# Minibinder contacts on a Shewanella DUF4402 protein

A phenylalanine sits on one of the strands that form this site, with threonines, an isoleucine and several polar or charged side chains nearby. The target is a DUF4402 domain-containing protein from Shewanella, and the binder is a helical minibinder of 88 residues.

Target sequence, possibly a single domain of the protein: MKLFFGLATAIAQAHFNLVVPLSIEQTKPIEMGDIYNIANIHCELTAQGSQGEGCASSNTSLGKLMLKGNETEQVLITVTPVTNNSVFFTPIFDNGKQSLSVSLSSTATEISIGGAITVTESANLGPQSISYLIEVNYQ

Starting binder: SKMDREYAMARKMLRDGVGSGHVALAQVKNFAEVFGLKALLEDPEYNRVYDEIDRLADQGKEGTEEYKAAFRRLADILEKYVEAKLRQ

Predicted structure:
């Protein structure tokens, strides 16, 4: 009696797309300068400079972000307001808004960023910092 | 509470017209997200007024009566949802 085992084999395919990971980092913080500690006073820093009654000094500078990823791809950068005991802080791109679409270059893409402060009733005096979240996504 | 303080500031900002229009809109949207006002974010009248303010700010019409009226309308809508939230 012969016992036959059938051997079946197949070659199949997997498809995939390798992409460059998105990365973003701050290379220069937003320097809002001196702000008067008066409840509800407001100061905005943009590419046009500082504006608002709360802006006490002109020792200001825009922040800088460096974005890397696939050359020629479109990326959406989004920032959101944050609060602490002293201020409401809202980051602002050069378009005056909290989102910006950019085309990536072959090297790093530099983004300028400003912001707005409104002072709370519970604000502390002196030098302070606040952290804000930056989100990036391919479009 | 933290919600009460942040609402008071948002309400004052909208009714007094403090800051740029895009900043004010961003702060209201963030307030709604942080305090779970999902019904506000889905309200068609809120979204219509939000987009109207956004357009007016883009057109450089900050400070006009049309702009101020839109902000007062937005403040009224926000107040409705905040009061409903506080009754829970």
């Amino acid at each position: 009696m012969k016992l036959f085992f059938g051997l079946a084999t197949a070659i199949a395919q997997a498809h995939f797309n390798l992409v460059v990971p998105l990365s973003i980092e701050q290379t220069k913080p937003i320097e809002m300068g001196d702000i008067y500690n008066i409840a509800n006073i407001h100061c905005e820093l943009t590419a046009q400079g500082s504006q608002g009654e709360g802006c006490a000094s002109s020792n200001t500078s825009l922040g800088k972000l460096m974005l890397k990823g696939n050359e020629t791809e479109q990326v959406l950068i989004t920032v959101t307001p944050v609060t602490n005991n002293s201020v409401f802080f809202t980051p602002i791109f050069d378009n005056g808004k909290q989102s910006l679409s950019v085309s990536l270059s072959s090297t790093a893409t530099e983004i300028s960023i400003g912001g707005a402060i409104t002072v709370t009733e519970s604000a502390n005096l002196g030098p302070q910092s606040i952290s804000y979240l930056i989100e990036v996504n391919y479009q | 509470s933290k919600m009460d303080r942040e609402y008071a500031m948002a309400r004052k900002m909208l009714r007094d017209g403090v800051g740029s229009g895009h900043v004010a809109l961003a702060q209201v949207k963030n307030f709604a997200e942080v305090f779970g006002l999902k019904a506000l974010l889905e309200d068609p009248e809120y979204n219509r007024v939000y987009d109207e303010i956004d357009r007016l700010a883009d057109q450089g019409k900050e400070g006009t009566e049309e702009y101020k009226a839109a902000f007062r309308r937005l403040a009224d809508i926000l107040e409705k949802y905040v009061e409903a939230k506080l009754r829970q």

All structures and effects on binding are a prediction model's best guesses, and none is a measurement. Each step makes substitutions in the reference, meaning the best design so far, and is judged against it.

## Helix 2 and its flanking contacts

Step 1 combines V23I, Q27L and N30D in binder helix 2. V23 rests against target T90, I92 and A116, Q27 lies on target F88 and hydrogen-bonds to target T90, and N30 touches target P81. The predicted affinity trails that of the reference by a wide margin. The variant cannot be placed reliably on the target. Crowding at position 23 or a lost hydrogen bond at 27 could contribute, but the effects are not separable.

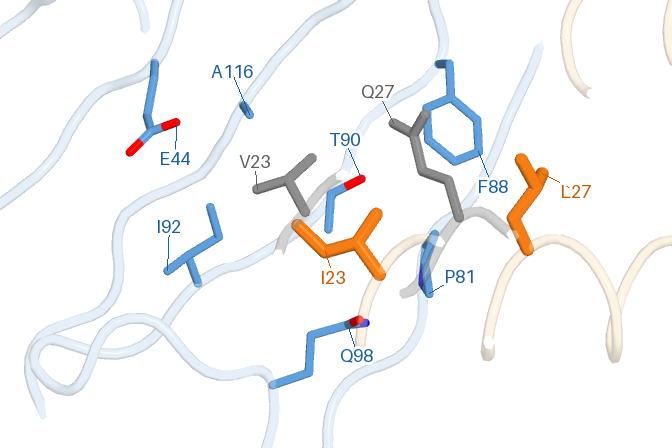
V23I and Q27L near target E44, P81, F88, T90, I92 and A116, with old side chains gray, new ones orange and target residues blue. Here and below, any dashes link polar atoms that lie close in one sampled model; the text counts only contacts that most of the models share.

Step 2 makes S20H in the loop before helix 2, where serine hydrogen-bonds to target E44 through both backbone and side chain. The predicted classification is affinity-reducing. No dependable pose emerges, and a histidine ring probably cannot reproduce the geometry of the small hydroxyl.

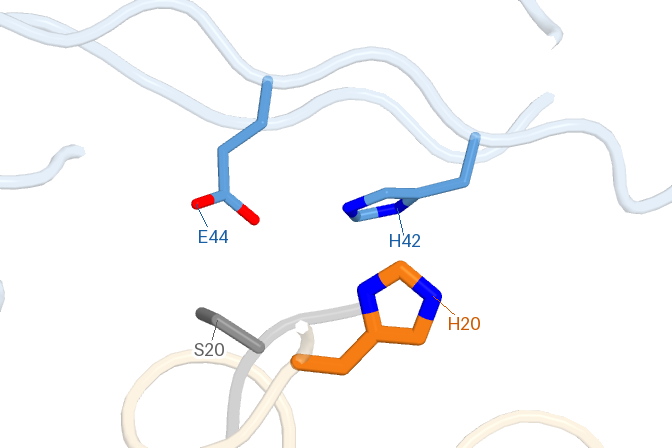
S20H beside target H42 and E44.

Step 3 brings K12Q, H22L and Q27V. K12, in helix 1, touches target N40, H22 meets target G96 and K97, and Q27 spans target F88 and T90. The variant is predicted to engage the target far less strongly than the reference. Its placement is uncertain, and replacing two polar residues with aliphatic ones may be part of the cause.

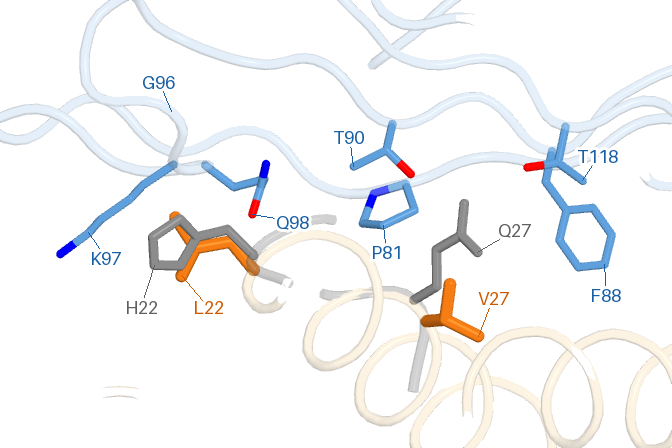
Q27V and H22L overlaid on the earlier pose, near target F88, T90, G96 and K97.

Step 4 tries K12Y, G19E and H22D. K12 and H22 have the contacts just described, while loop residue G19 only grazes target H42 and E44. Modeling suggests that the binder loses much of its affinity. There is no trustworthy complex to inspect, although a new carboxylate near target E44 could be repelled.

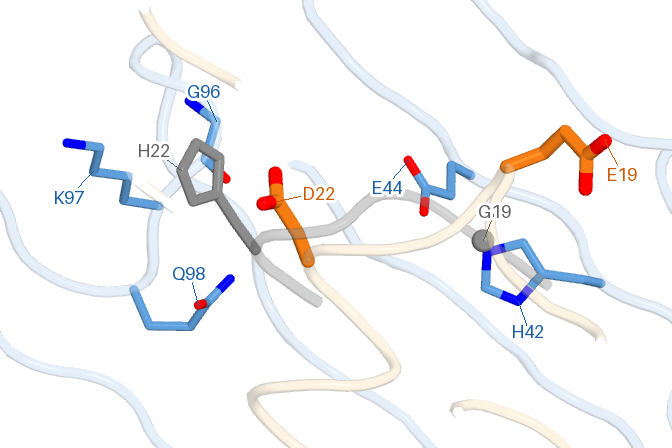
H22D and G19E overlaid on the earlier pose, near target H42, E44, G96 and K97.

Step 5 joins M9S, Q27W and D58E. M9 lies against target F88, T118 and T120, Q27 shares F88, and D58 in helix 4 forms a salt bridge with target K97. Affinity probably sinks far below the reference. The binding mode is unresolved, perhaps because two residues covering target F88 change size at once.

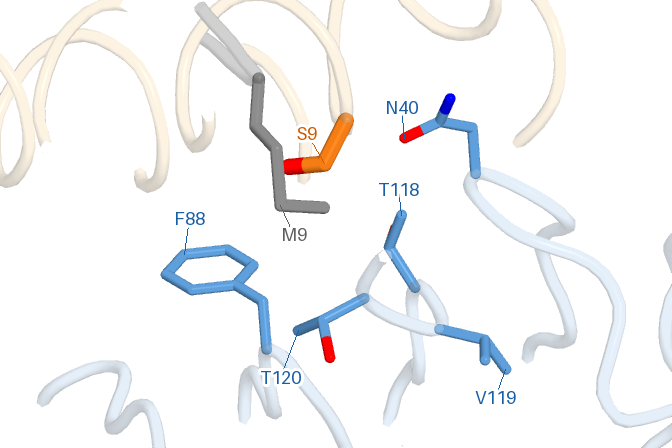
M9S among target N40, F88, T118 and T120.

## The binder loops and the face of helix 2

Step 6 makes T64S at a loop position with no lasting target contact. In the modeled complex, the variant binds about as favorably as the reference. Serine makes no steady contact either, which likely explains the result, and the substitution is not kept.

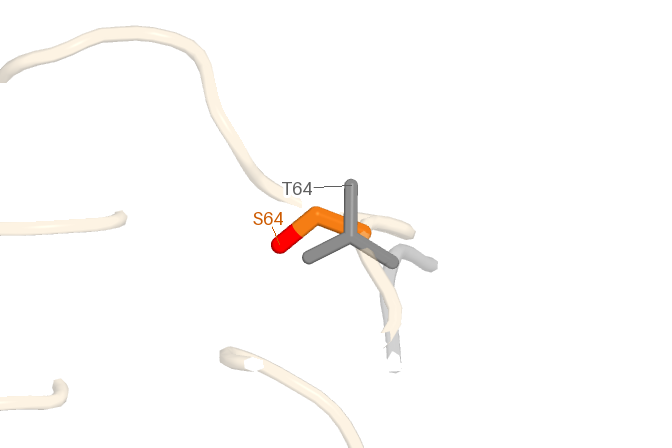
T64S, with no target residue close enough to draw.

Step 7 puts S20K in place of the serine bonded to target E44. The computed affinity falls far short of the reference. Lysine could in principle pair with glutamate, yet no reliable pose forms. Together with S20H, this suggests that a short hydrogen-bonding side chain matters more here than complementary charge.

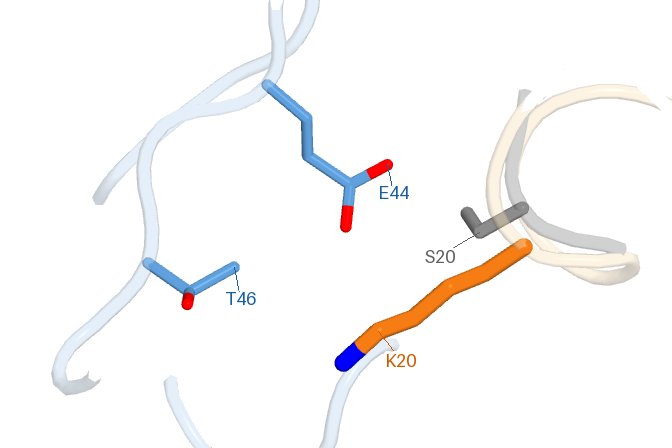
S20K near target E44 and T46.

Step 8 makes A26R, where the alanine methyl sits against target P81 and Q98. The model classes it as strongly affinity-reducing. Arginine's contacts cannot be assigned, but its long, charged side chain plausibly lacks room in this pose.

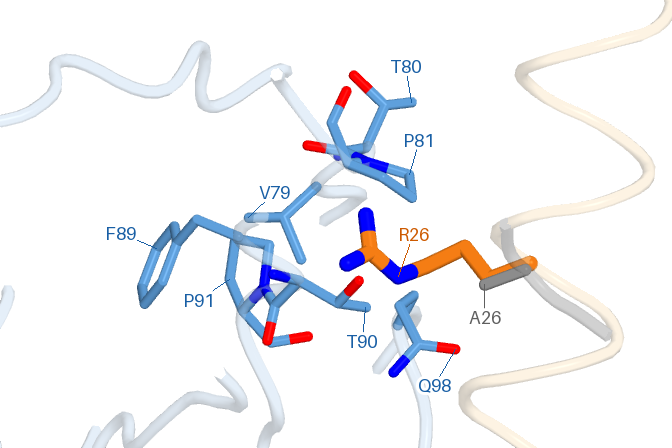
A26R overlaid on the earlier pose, near target P81, T90 and Q98.

Step 9 tests Q27D alone, replacing the glutamine that meets target F88 and T90. The variant is expected to engage the target much more weakly than the reference, and it has no well-defined pose. Aspartate is shorter and charged, so it probably covers the aromatic ring poorly and is costly to bury.

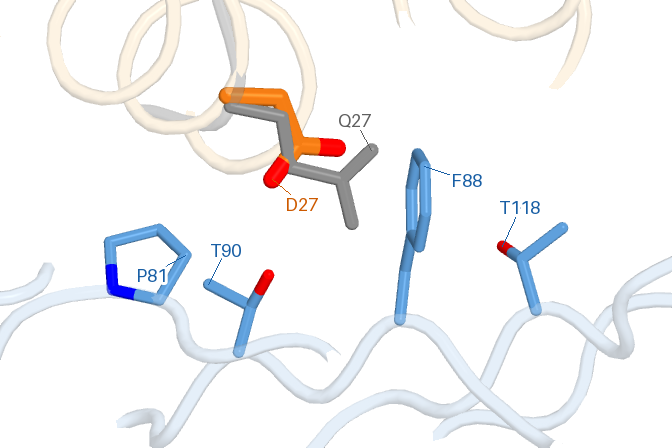
Q27D overlaid on the earlier pose, near target F88, T90 and T118.

Step 10 combines S20H, V23L and D54E. S20 bonds to target E44, V23 sits on target T90, I92 and A116, and D54 in helix 4 just brushes target K97. Modeling points to a large loss of affinity, with no settled placement. S20H alone costs less, so one or both of the other substitutions probably add to the loss.

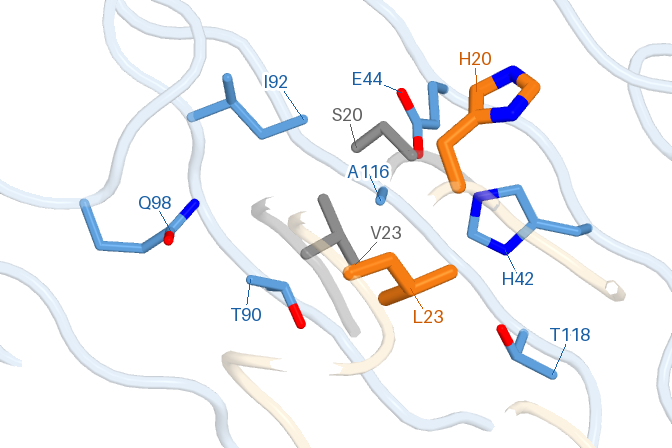
V23L and S20H overlaid on the earlier pose, near target E44, T90, I92 and A116.

Step 11 introduces R11Q, Q27Y and N30H. R11 has no steady target contact, Q27 meets target F88 and T90, and N30 touches target P81. Predicted affinity rises far above the reference, and this variant becomes the new reference with all three substitutions.

Y27 lies against target F88 and T118, H30 also meets F88, and Q11 still has no steady partner. The pose shifts: binder E6 and M9 leave target F88, and M9 also leaves target T120. Binder K2 gains a salt bridge to target E121, while binder R5 hydrogen-bonds to target N40 and the T120 backbone. Two rings against the phenylalanine are a plausible source of the gain, though no substitution is isolated and the new helix 1 contacts may contribute.

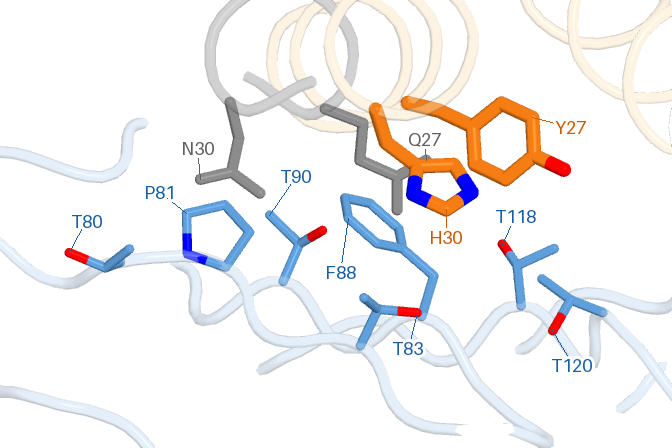
Q27Y and N30H near target P81, T83, F88, T90 and T118.

## Helix 1 and the target's N40, T120 and E121

Step 12 makes R5N, A26E and H30V. R5 touches target A39 besides bonding to N40 and T120, and binder A26 and H30 both now rest on target F88. In the modeled complex, the variant binds far less favorably than the reference. No pose is convincing. Shorter reach at position 5 and a charge beside the phenylalanine are both possible causes.

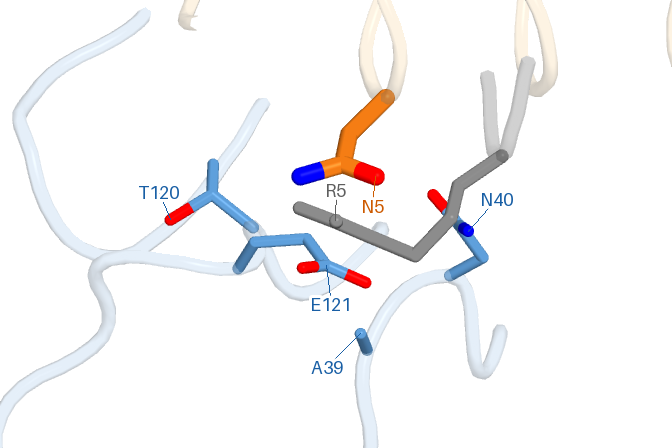
R5N near target A39, N40, T120 and E121.

Step 13 makes E6Y, where glutamate rests on target T120. The predicted affinity exceeds that of the reference, so E6Y is carried forward in the new reference. Tyrosine keeps the T120 contact and hydrogen-bonds to target E121. Binder R5 gains a salt bridge to that glutamate, while binder M13 loses touch with target H42. Exchanging a negative charge for a hydrogen-bond donor likely suits this acidic spot.

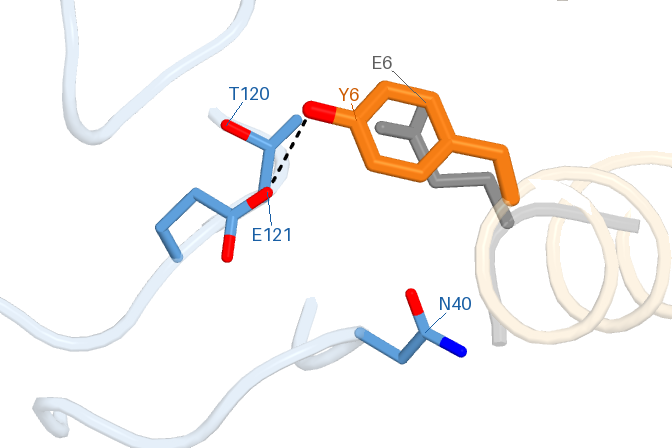
E6Y beside target N40, T120 and E121.

Step 14 combines R5Y, Y6R and M9L. R5 bonds to target N40, T120 and E121, Y6 meets the latter two, and M9 lies across target N40, H42 and T118. The predicted classification is strongly affinity-reducing. Y5 merely rests on target E121, R6 finds no steady partner, and L9 keeps only target T118. Binder K2 loses its salt bridge, and binder A26 leaves target F88. The thinner network probably explains the drop, and an arginine one position along does not appear to stand in for R5.

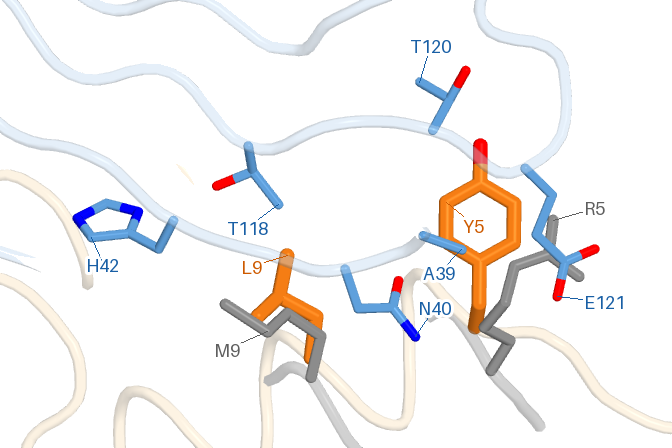
R5Y and M9L near target N40, H42, T118, T120 and E121.

Step 15 tries Y6D, D16E and Y67H. Y6 contacts target T120 and E121, whereas D16 in helix 1 and Y67 in helix 5 have no lasting contact. The variant is predicted to engage the target far less strongly than the reference. D6 only skims target N40 and T120, and the other two remain unengaged. Losing the ring and placing an acid near target E121 is the likeliest cause, although Y6D is not tested alone.

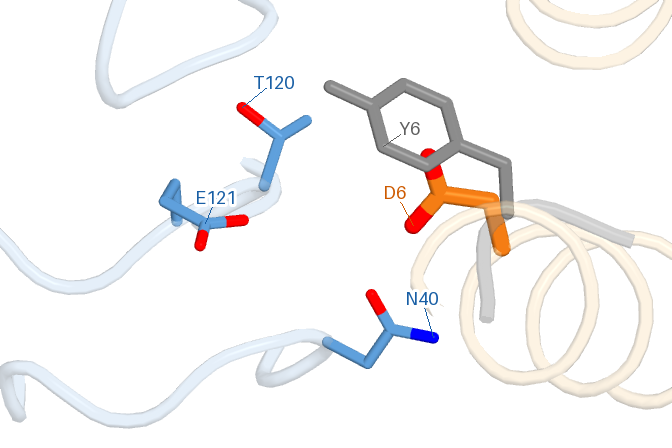
Y6D near target N40, T120 and E121.

Step 16 makes M9S, V18N and Y27Q. M9 covers target N40, H42 and T118, loop residue V18 touches target H42, and Y27 lies on target F88 and T118. Modeling suggests a large loss of affinity. S9 hydrogen-bonds to target N40, N18 hardly reaches the target, and Q27 keeps target F88 while bonding to T118. Binder R5 and Y6 pick up other contacts, but R5 loses its bonds to target N40 and T120, and the K2 salt bridge disappears. The new hydrogen bonds apparently do not repay the lost packing and displaced contacts.

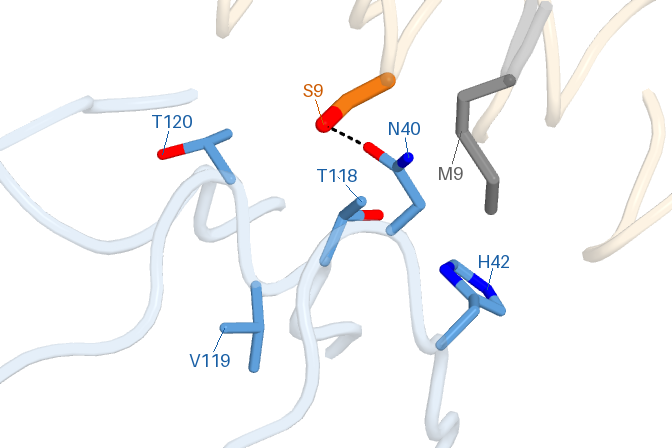
M9S among target N40, H42, T118 and T120.

## The whole interface

The best design comes from step 13. It carries E6Y, R11Q, Q27Y and N30H, has a confidently modeled interface, and is predicted to bind far better than the starting binder.

Final binder: SKMDRYYAMAQKMLRDGVGSGHVALAYVKHFAEVFGLKALLEDPEYNRVYDEIDRLADQGKEGTEEYKAAFRRLADILEKYVEAKLRQ

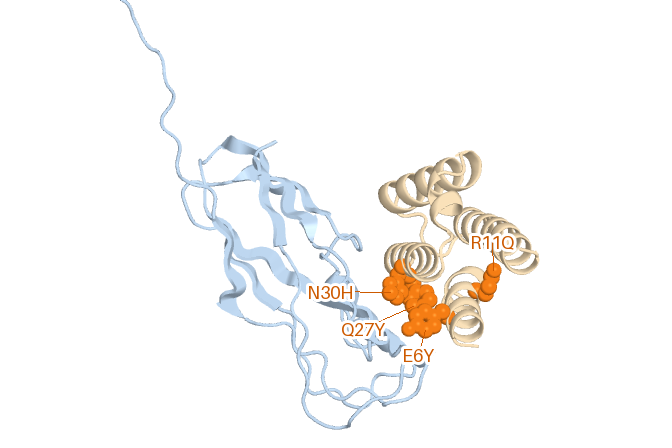
The final complex, with the target pale blue, the binder pale orange and side chains that differ from the start as orange spheres.

The predictions favor rings at binder positions 27 and 30 around target F88, with a small alanine at 26. Along helix 1, they favor K2, R5 and Y6 offering positive charges and a hydroxyl to target E121, and a long, flexible M9 across target N40, H42 and T118. Compact residues hold the middle: S20 bonds to target E44, V18 meets target H42, and V23 fits target T90, I92 and A116. Binder H22 rests on target K97, which pairs with binder D54 and D58.

The models disfavor bulky replacements for S20, an acid at position 6 and, at least in the starting pose, arginine at 26 or aspartate at 27. Trading packing side chains for smaller polar ones also fares poorly, though that lesson, like the preferences at 5, 9, 23 and 30, rests on combined substitutions.